# Shaping a minibinder against a Sel1 repeat protein

The target is a Sel1 repeat family protein from Spirochaetaceae.

Target sequence: MVDNNKKKTIFNIIPEEGFIKIPKTGSVVVSSGDRVVLVRKANELMNKKDYNGAKRIYLAIEYSAGLIRLGDYYENNGNTLEALKMYKAAKAQAKLENISKKMADVLRVWLKS

Starting binder: MSREELAKFISKALGGPNKTAEEALEYALDYAKKNNLSPDETGDLFKEALLEAVDEALEEELQ

Modelled complex:
Amino acid sequence: MVDNNKKKTIFNIIPEEGFIKIPKTGSVVVSSGDRVVLVRKANELMNKKDYNGAKRIYLAIEYSAGLIRLGDYYENNGNTLEALKMYKAAKAQAKLENISKKMADVLRVWLKS
Amino acid sequence: MSREELAKFISKALGGPNKTAEEALEYALDYAKKNNLSPDETGDLFKEALLEAVDEALEEELQ
């Protein structure tokens, strides 16, 4: 009987075409070796500007450094909601506070004018 | 600047029309008007509503 459990785990996380929804309750349990492969794949997707593909992998393995990098990308490109989502997923509270406070400060200034 | 212009400014800052941010702003302004909140209190309320909407949007994506 052939068992490709290691390969199936990788295939389940890294879709070749299209997008597979990531389970709501968090990441798939992966070995440290599989994690290194997934991080490298997601970084390659970032280099190719496939941000949605990288996002799916970073979310699946909860790779905070990758999620923060995506958040920075989205913030710098004017997509503040996606940035906030990435920082939230990364548990980057300082980033969340900084952006949400900036937005609230715009409102405070408007209300005082 | 009218309330409509402010909402467009906030939406644009969030990368375009976004019901989540607009809903948070609308909620905060309505509540603040009814309760005579200061500008600082209204900003705090908006921040909390925005962060809650972000949580909902993230959960929806993770489904």

All structures and binding changes here are computed by a model, and none is measured.

## Helix 3 and helix 1

Problem: Binder K47 forms a salt bridge with target E97 and rests on S100, while binder D55 pairs with target K88. Both sit in helix 3. What follows from K to Y at position 47 with D to K at position 55?

Solution: The variant scores far below its parent, the best design so far, which here is the starting binder. No reliable pose emerges. Losing the salt bridges and placing a lysine opposite target K88 may both contribute.

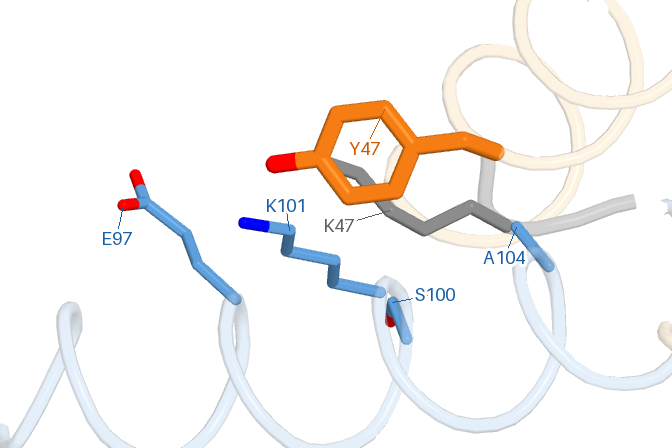
K to Y at binder position 47 near target E97, S100 and K101, with the old side chain gray, the new one orange and target residues blue. Dashes in these pictures mark polar contacts in a single prediction; a bond that most other predictions lack is treated as absent in the text.

Problem: Binder L6, in helix 1, lies against target W110, and binder L58, in helix 3, against target K88 and A89. How does L to I at position 6 fare alongside L to D at position 58?

Solution: This is a much poorer predicted binder, with no trustworthy placement on the target. Aspartate probably suits a leucine's nonpolar seat badly, even near lysines, though isoleucine's different branching could also matter.

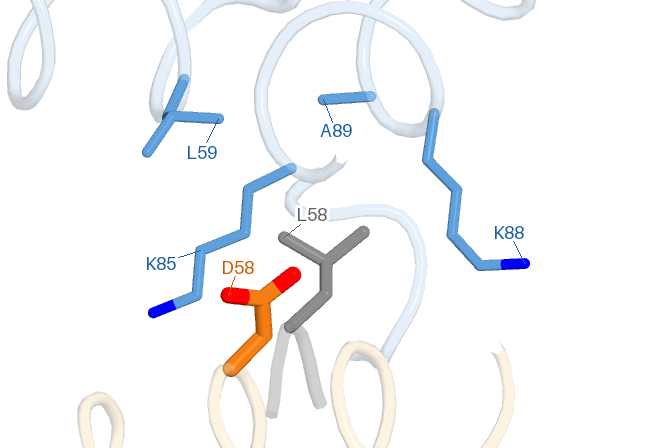
L to D at binder position 58, beside target L59, K85, K88 and A89.

Problem: Binder L50, midway along helix 3, touches target L84 and M103. What if L to A at position 50 accompanies L to K at position 6, the neighbor of target W110?

Solution: The pair is computed to be strongly unfavorable. Neither new residue keeps a stable hold on the target. Alanine is likely too short to fill the space, and lysine brings charge to a hydrophobic contact.

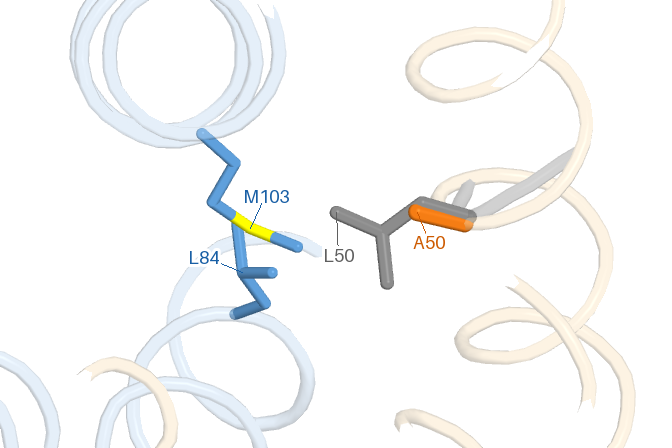
L to A at binder position 50, facing target L84 and M103.

Problem: In helix 3, binder F46 covers target M103, A104 and L107, and binder V54 meets target L84 and K85. What comes of F to H at position 46 and V to Q at position 54?

Solution: The variant scores far below the parent, and the model cannot place it with confidence. Both mutations put polar groups on a largely greasy surface, where they would probably shed water without finding good partners.

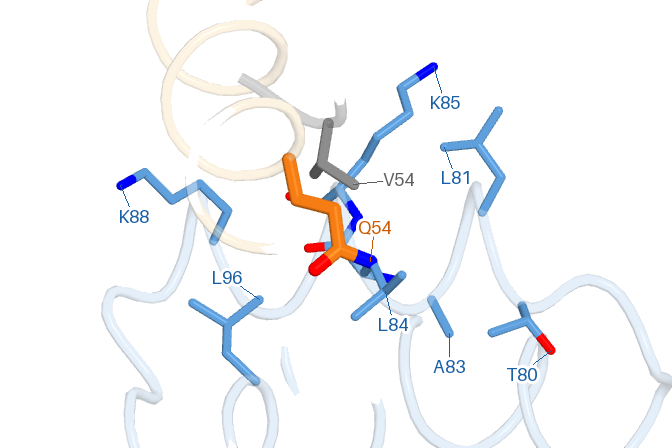
V to Q at binder position 54, laid onto the parent's pose near target L81, L84 and K85.

## Along helix 3 and the loop at position 18

Problem: Binder D44 makes a salt bridge to target R108. What is the effect of D to E at position 44, combined with V to I at position 54, over target L84 and K85?

Solution: The variant scores about level with the parent, which stays. Binder E44 keeps the bridge, I54 extends its reach to target L81, and binder L51 picks up target L96. Preserving each side chain's character probably explains the tolerance.

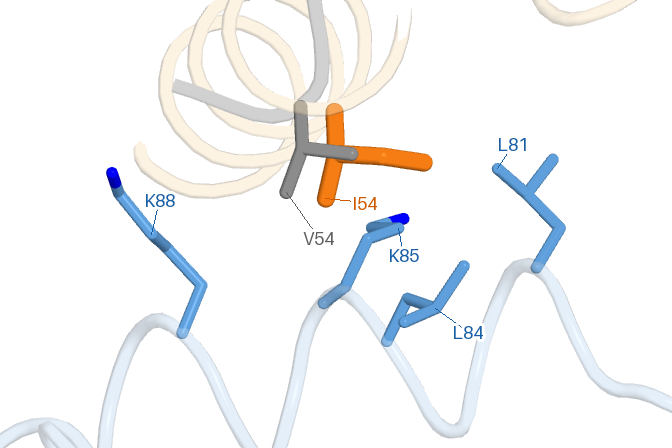
V to I at binder position 54, among target L81, L84, K85 and K88.

Problem: Binder D40, early in helix 3, pairs with target R108 and K112, and binder D55 with target K88. What happens with D to S at position 40 and D to S at position 55?

Solution: Predicted binding is essentially unchanged, and the parent is kept. Binder S40 only grazes target R108, S55 hydrogen bonds to target K88, and binder L51 again gains target L96. These salt bridges seem dispensable when small polar residues take over.

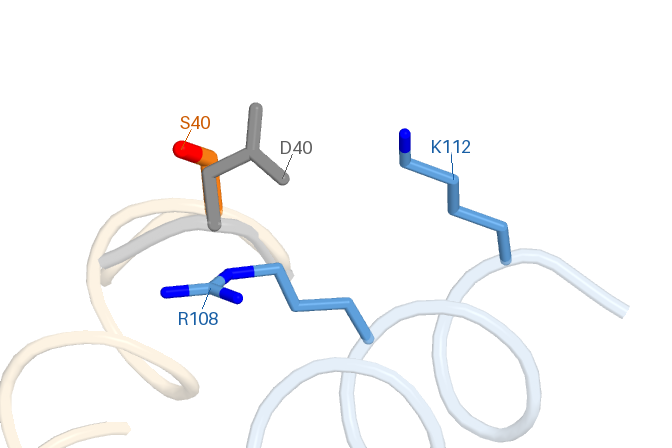
D to S at binder position 40, near target R108 and K112.

Problem: Binder N18, in a loop, touches target L81, and binder L58 sits on target K88 and A89. How do N to F at position 18 and L to F at position 58 compare with the parent?

Solution: They make a poorer predicted binder. Binder F18 still meets target L81, and F58 adds target K85. However, binder V54, E61 and L62 lose packing against target K85, K55 and L59, respectively. The ring at 58 may crowd its neighbors off the surface.

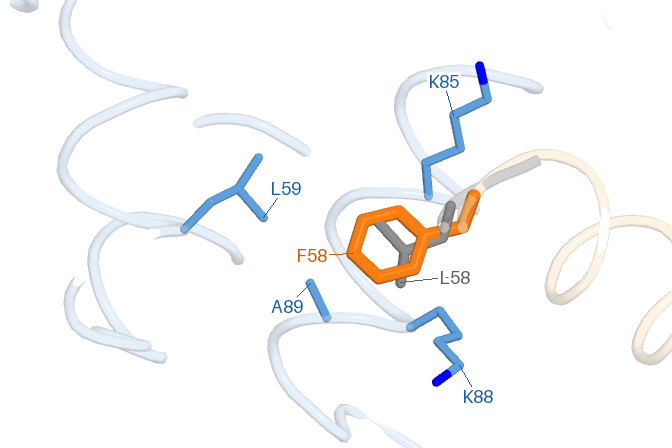
L to F at binder position 58, against target K85, K88 and A89.

## The chain ends, helix 2 and their surroundings

Problem: Binder M1 touches target W110 and forms a backbone hydrogen bond with it. What results from M to F at position 1 plus F to I at position 46, above target M103, A104 and L107?

Solution: The variant scores below the parent. Binder F1 lies on target K102 instead, and I46 retains only target L107. The smaller side chain likely leaves part of that hydrophobic patch uncovered, although the lost W110 contact may count too.

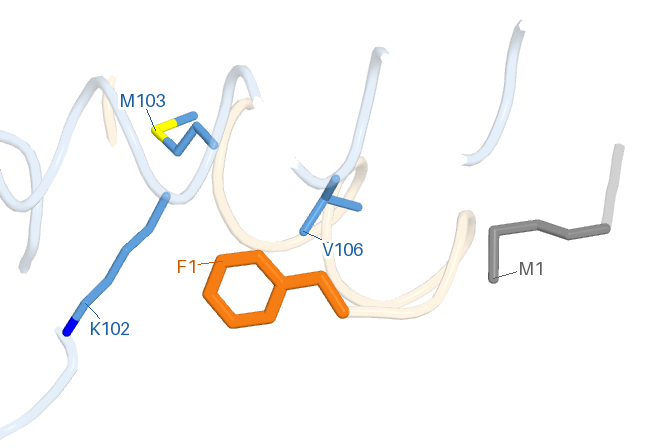
M to F at binder position 1 near target K102, M103 and V106, with the parent laid onto the new pose.

Problem: Binder L29, in helix 2, brushes target L107 and L111, and the terminal Q63 brushes target K24. Where do L to Y at position 29 and Q to N at position 63 lead?

Solution: The variant scores above the parent and replaces it. Binder Y29 settles against target L111, while N63 remains marginal. Elsewhere, binder M1 gains target M103, F9 gains target L81, and E5 hydrogen bonds to target T80. Tyrosine's longer reach plausibly helps, but neither mutation is tested alone.

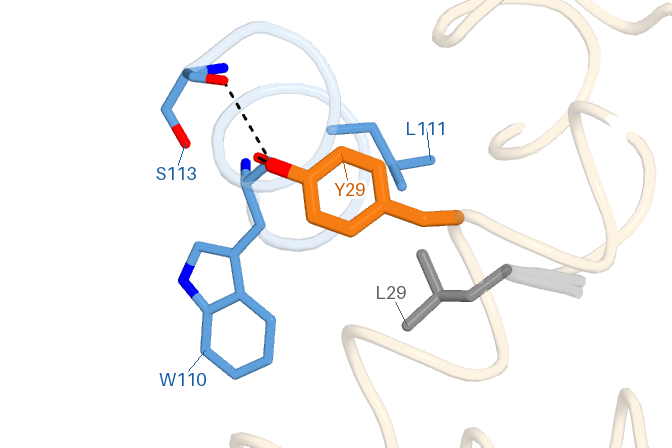
L to Y at binder position 29 near target W110 and L111, with the parent laid onto the new pose.

Problem: In this parent, binder D40 pairs with target K112. Binder E61, late in helix 3, bridges to target K55 and K85 but lies near the like-charged target E82. What about D to Y at position 40 with E to K at position 61?

Solution: The combination is computed to be unfavorable. Binder Y40 rests on target R108 and makes a backbone hydrogen bond with it, while K61 scarcely reaches target K85. Reversing the charge beside the target's lysines probably costs more than escaping E82 returns.

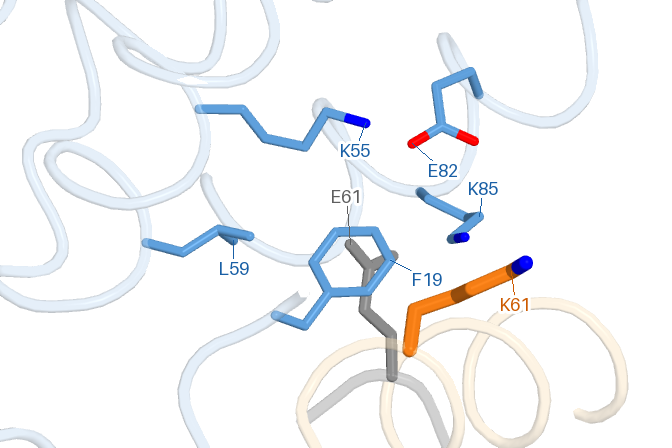
E to K at binder position 61, near target K55, E82 and K85.

Problem: Binder L25, in helix 2, now touches target W110, and binder K47 contacts target E97 and S100. How does the design respond to L to Q at position 25 and K to H at position 47?

Solution: It is a better predicted binder and becomes the parent. Binder Q25 stays on target W110, which binder I10 now joins. Binder H47 gives up the salt bridge but hydrogen bonds to target S100 and lies against S100 and K101. Binder L51 and D55 lose some packing. A compact polar ring may suit this spot, though the credit cannot be divided.

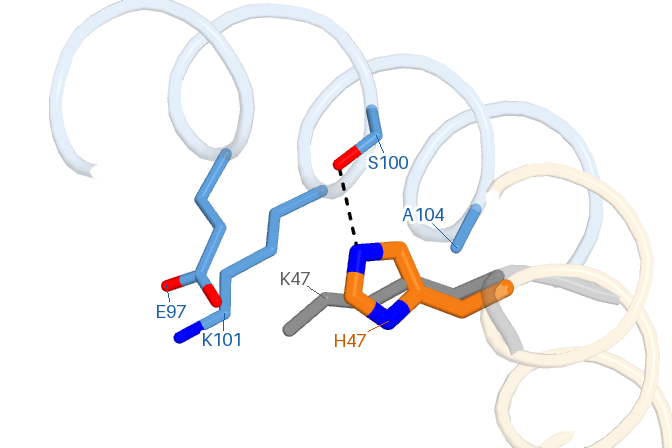
K to H at binder position 47, beside target E97, S100 and K101.

Problem: Binder K12, in helix 1, leans on target L81, and binder L62, ending helix 3, on target L59. What do K to R at position 12 and L to T at position 62 do?

Solution: The variant scores roughly even with the parent and is not carried forward. Binder R12 only skims target L81, and T62 skims target I22, K24 and L59. These peripheral contacts apparently contribute little.

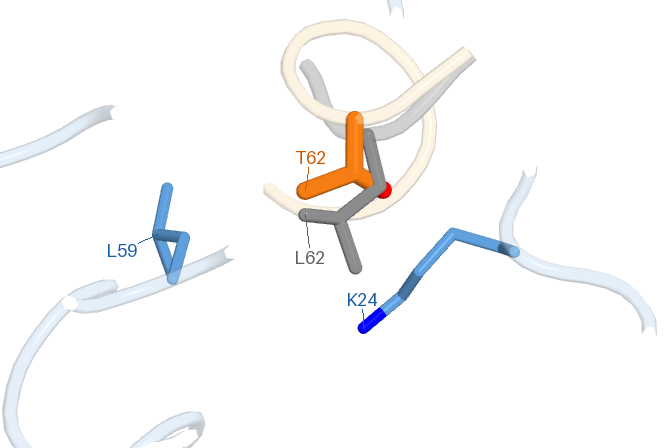
L to T at binder position 62, near target K24 and L59.

Problem: Binder A21, in helix 2, makes slight contact with target W110, and binder N63 rests on target K24. What follows from A to L at position 21 and N to D at position 63?

Solution: The result is a far poorer predicted binder in a shifted pose. Binder L21 lands on target T80 and M103, and D63 grazes target K21 and K24. Despite new contacts from binder L14 and Q25, binder M1, R3 and E5 lose their links to target M103, W110 and T80. Leucine's bulk may force the rearrangement.

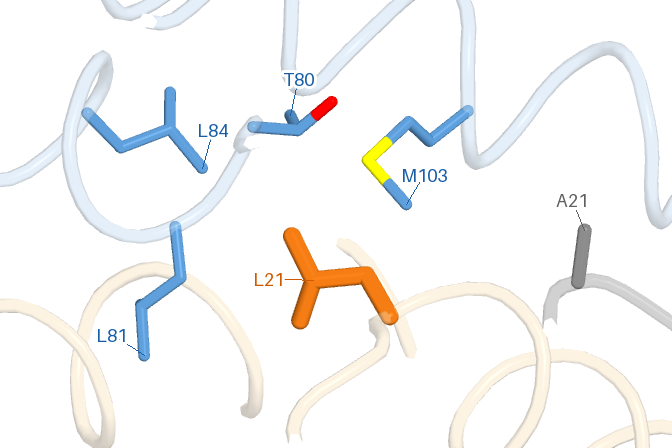
A to L at binder position 21 near target T80 and M103, with the parent laid onto the new pose.

## Helix 3 and position 5

Problem: Binder V54 touches target L84 and K85, and binder A57, a turn further on, also touches K85. How do V to K at position 54 and A to R at position 57 fare?

Solution: The variant scores far below the parent. The pose moves, neither new side chain holds a lasting contact, and binder E5, H47 and D55 lose polar interactions. Long cations are probably repelled by target K85 and fit poorly against L84.

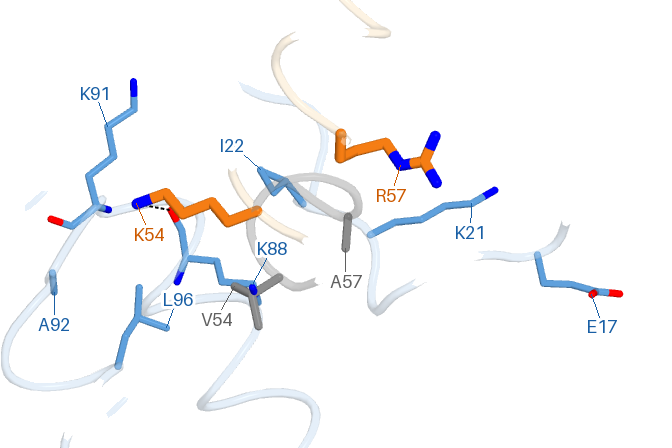
V to K at binder position 54 and A to R at position 57 near target K88, K91 and L96, with the parent laid onto the new pose.

Problem: Binder E5, in helix 1, hydrogen bonds to target T80 and its backbone. What happens when E to Q at position 5 joins E to P at position 61, the partner of target K55 and K85?

Solution: This is computed to be highly unfavorable. Binder Q5 bonds to the backbone of target G78 instead, and P61 has no stable contact. New contacts at binder D40 and H47 do not compensate. Proline removes the charge and likely disturbs the helix.

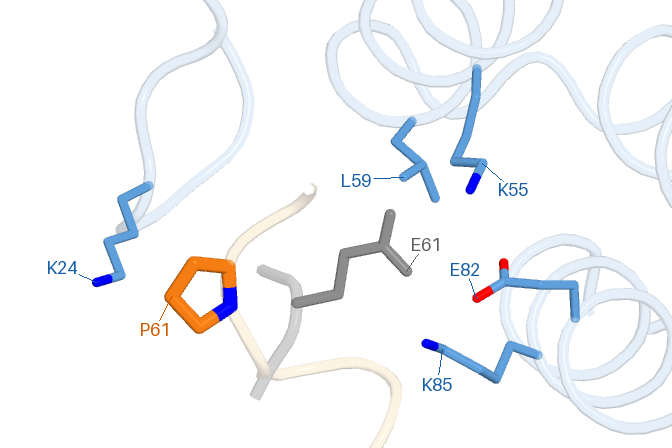
E to P at binder position 61, near target K55, E82 and K85.

Problem: With the same parent contacts, to target T80 and to K55 and K85, what comes of E to I at position 5 and E to D at position 61?

Solution: Predicted binding hardly moves, so the parent stands. Binder I5 lies against target T80 without hydrogen bonds. Binder D61 loses target K55 but keeps the K85 bridge, still close to E82. This suggests that negative charge at 61 matters more than hydrogen bonding at 5.

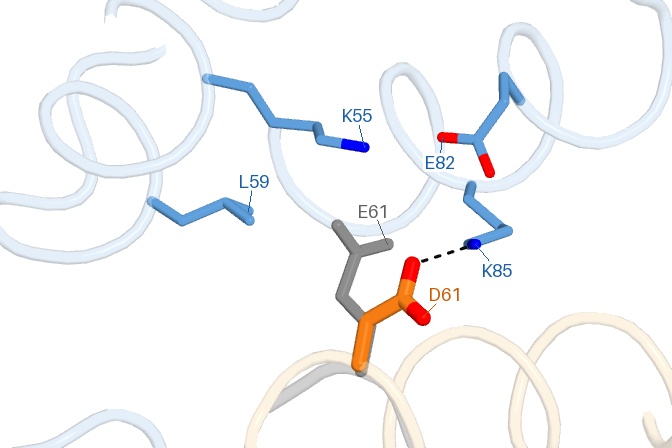
E to D at binder position 61, beside target K55, E82 and K85.

Problem: Early in helix 3, binder T42 touches target L111 and binder D44 pairs with target R108. What is the effect of T to F at position 42 with D to E at position 44?

Solution: The variant scores below the parent. Binder F42 spans target L107 and L111, but E44 has no steady partner. Binder L6, I10 and A24 gain contacts, while D40, F46 and H47 lose some. Since E44 is tolerated in an earlier variant, the bulky ring is the likelier cause.

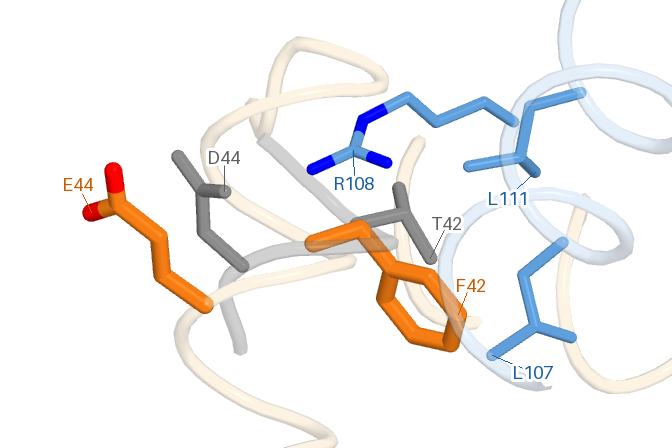
T to F at binder position 42 and D to E at position 44, near target L107, R108 and L111.

## What the target wants

The best design combines L to Q at position 25, L to Y at position 29, K to H at position 47 and Q to N at position 63. It scores far above the starting binder, with a confidently predicted interface.

Best design: MSREELAKFISKALGGPNKTAEEAQEYAYDYAKKNNLSPDETGDLFHEALLEAVDEALEEELN

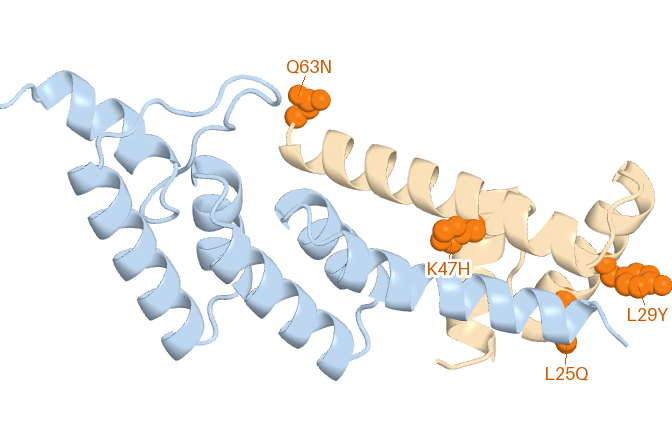
The whole final complex, with the target pale blue, the binder pale orange and side chains that differ from the start as orange spheres.

Because mutations come in pairs, lessons about single positions are inferences. The predictions favor a hydrophobic face on binder helix 3: phenylalanine at 46 over target M103, A104 and L107, leucine at 50 by M103, valine or isoleucine at 54 on L84 and K85, and leucine at 58 by K88 and A89. They also favor keeping binder L6 against target W110, with Y29 reaching target L111.

Around this core, the model prefers histidine at binder position 47 near target S100 and an acidic residue at 61 facing target K85. Binder positions 5, 12 and 62 look more forgiving, and serine is tolerated at 40 and 55.

The predictions discourage polar or undersized residues in the core, positive charges at binder positions 54, 55, 57 and 61 near the target's lysines, proline at 61, and extra bulk at 21, 42 or 58.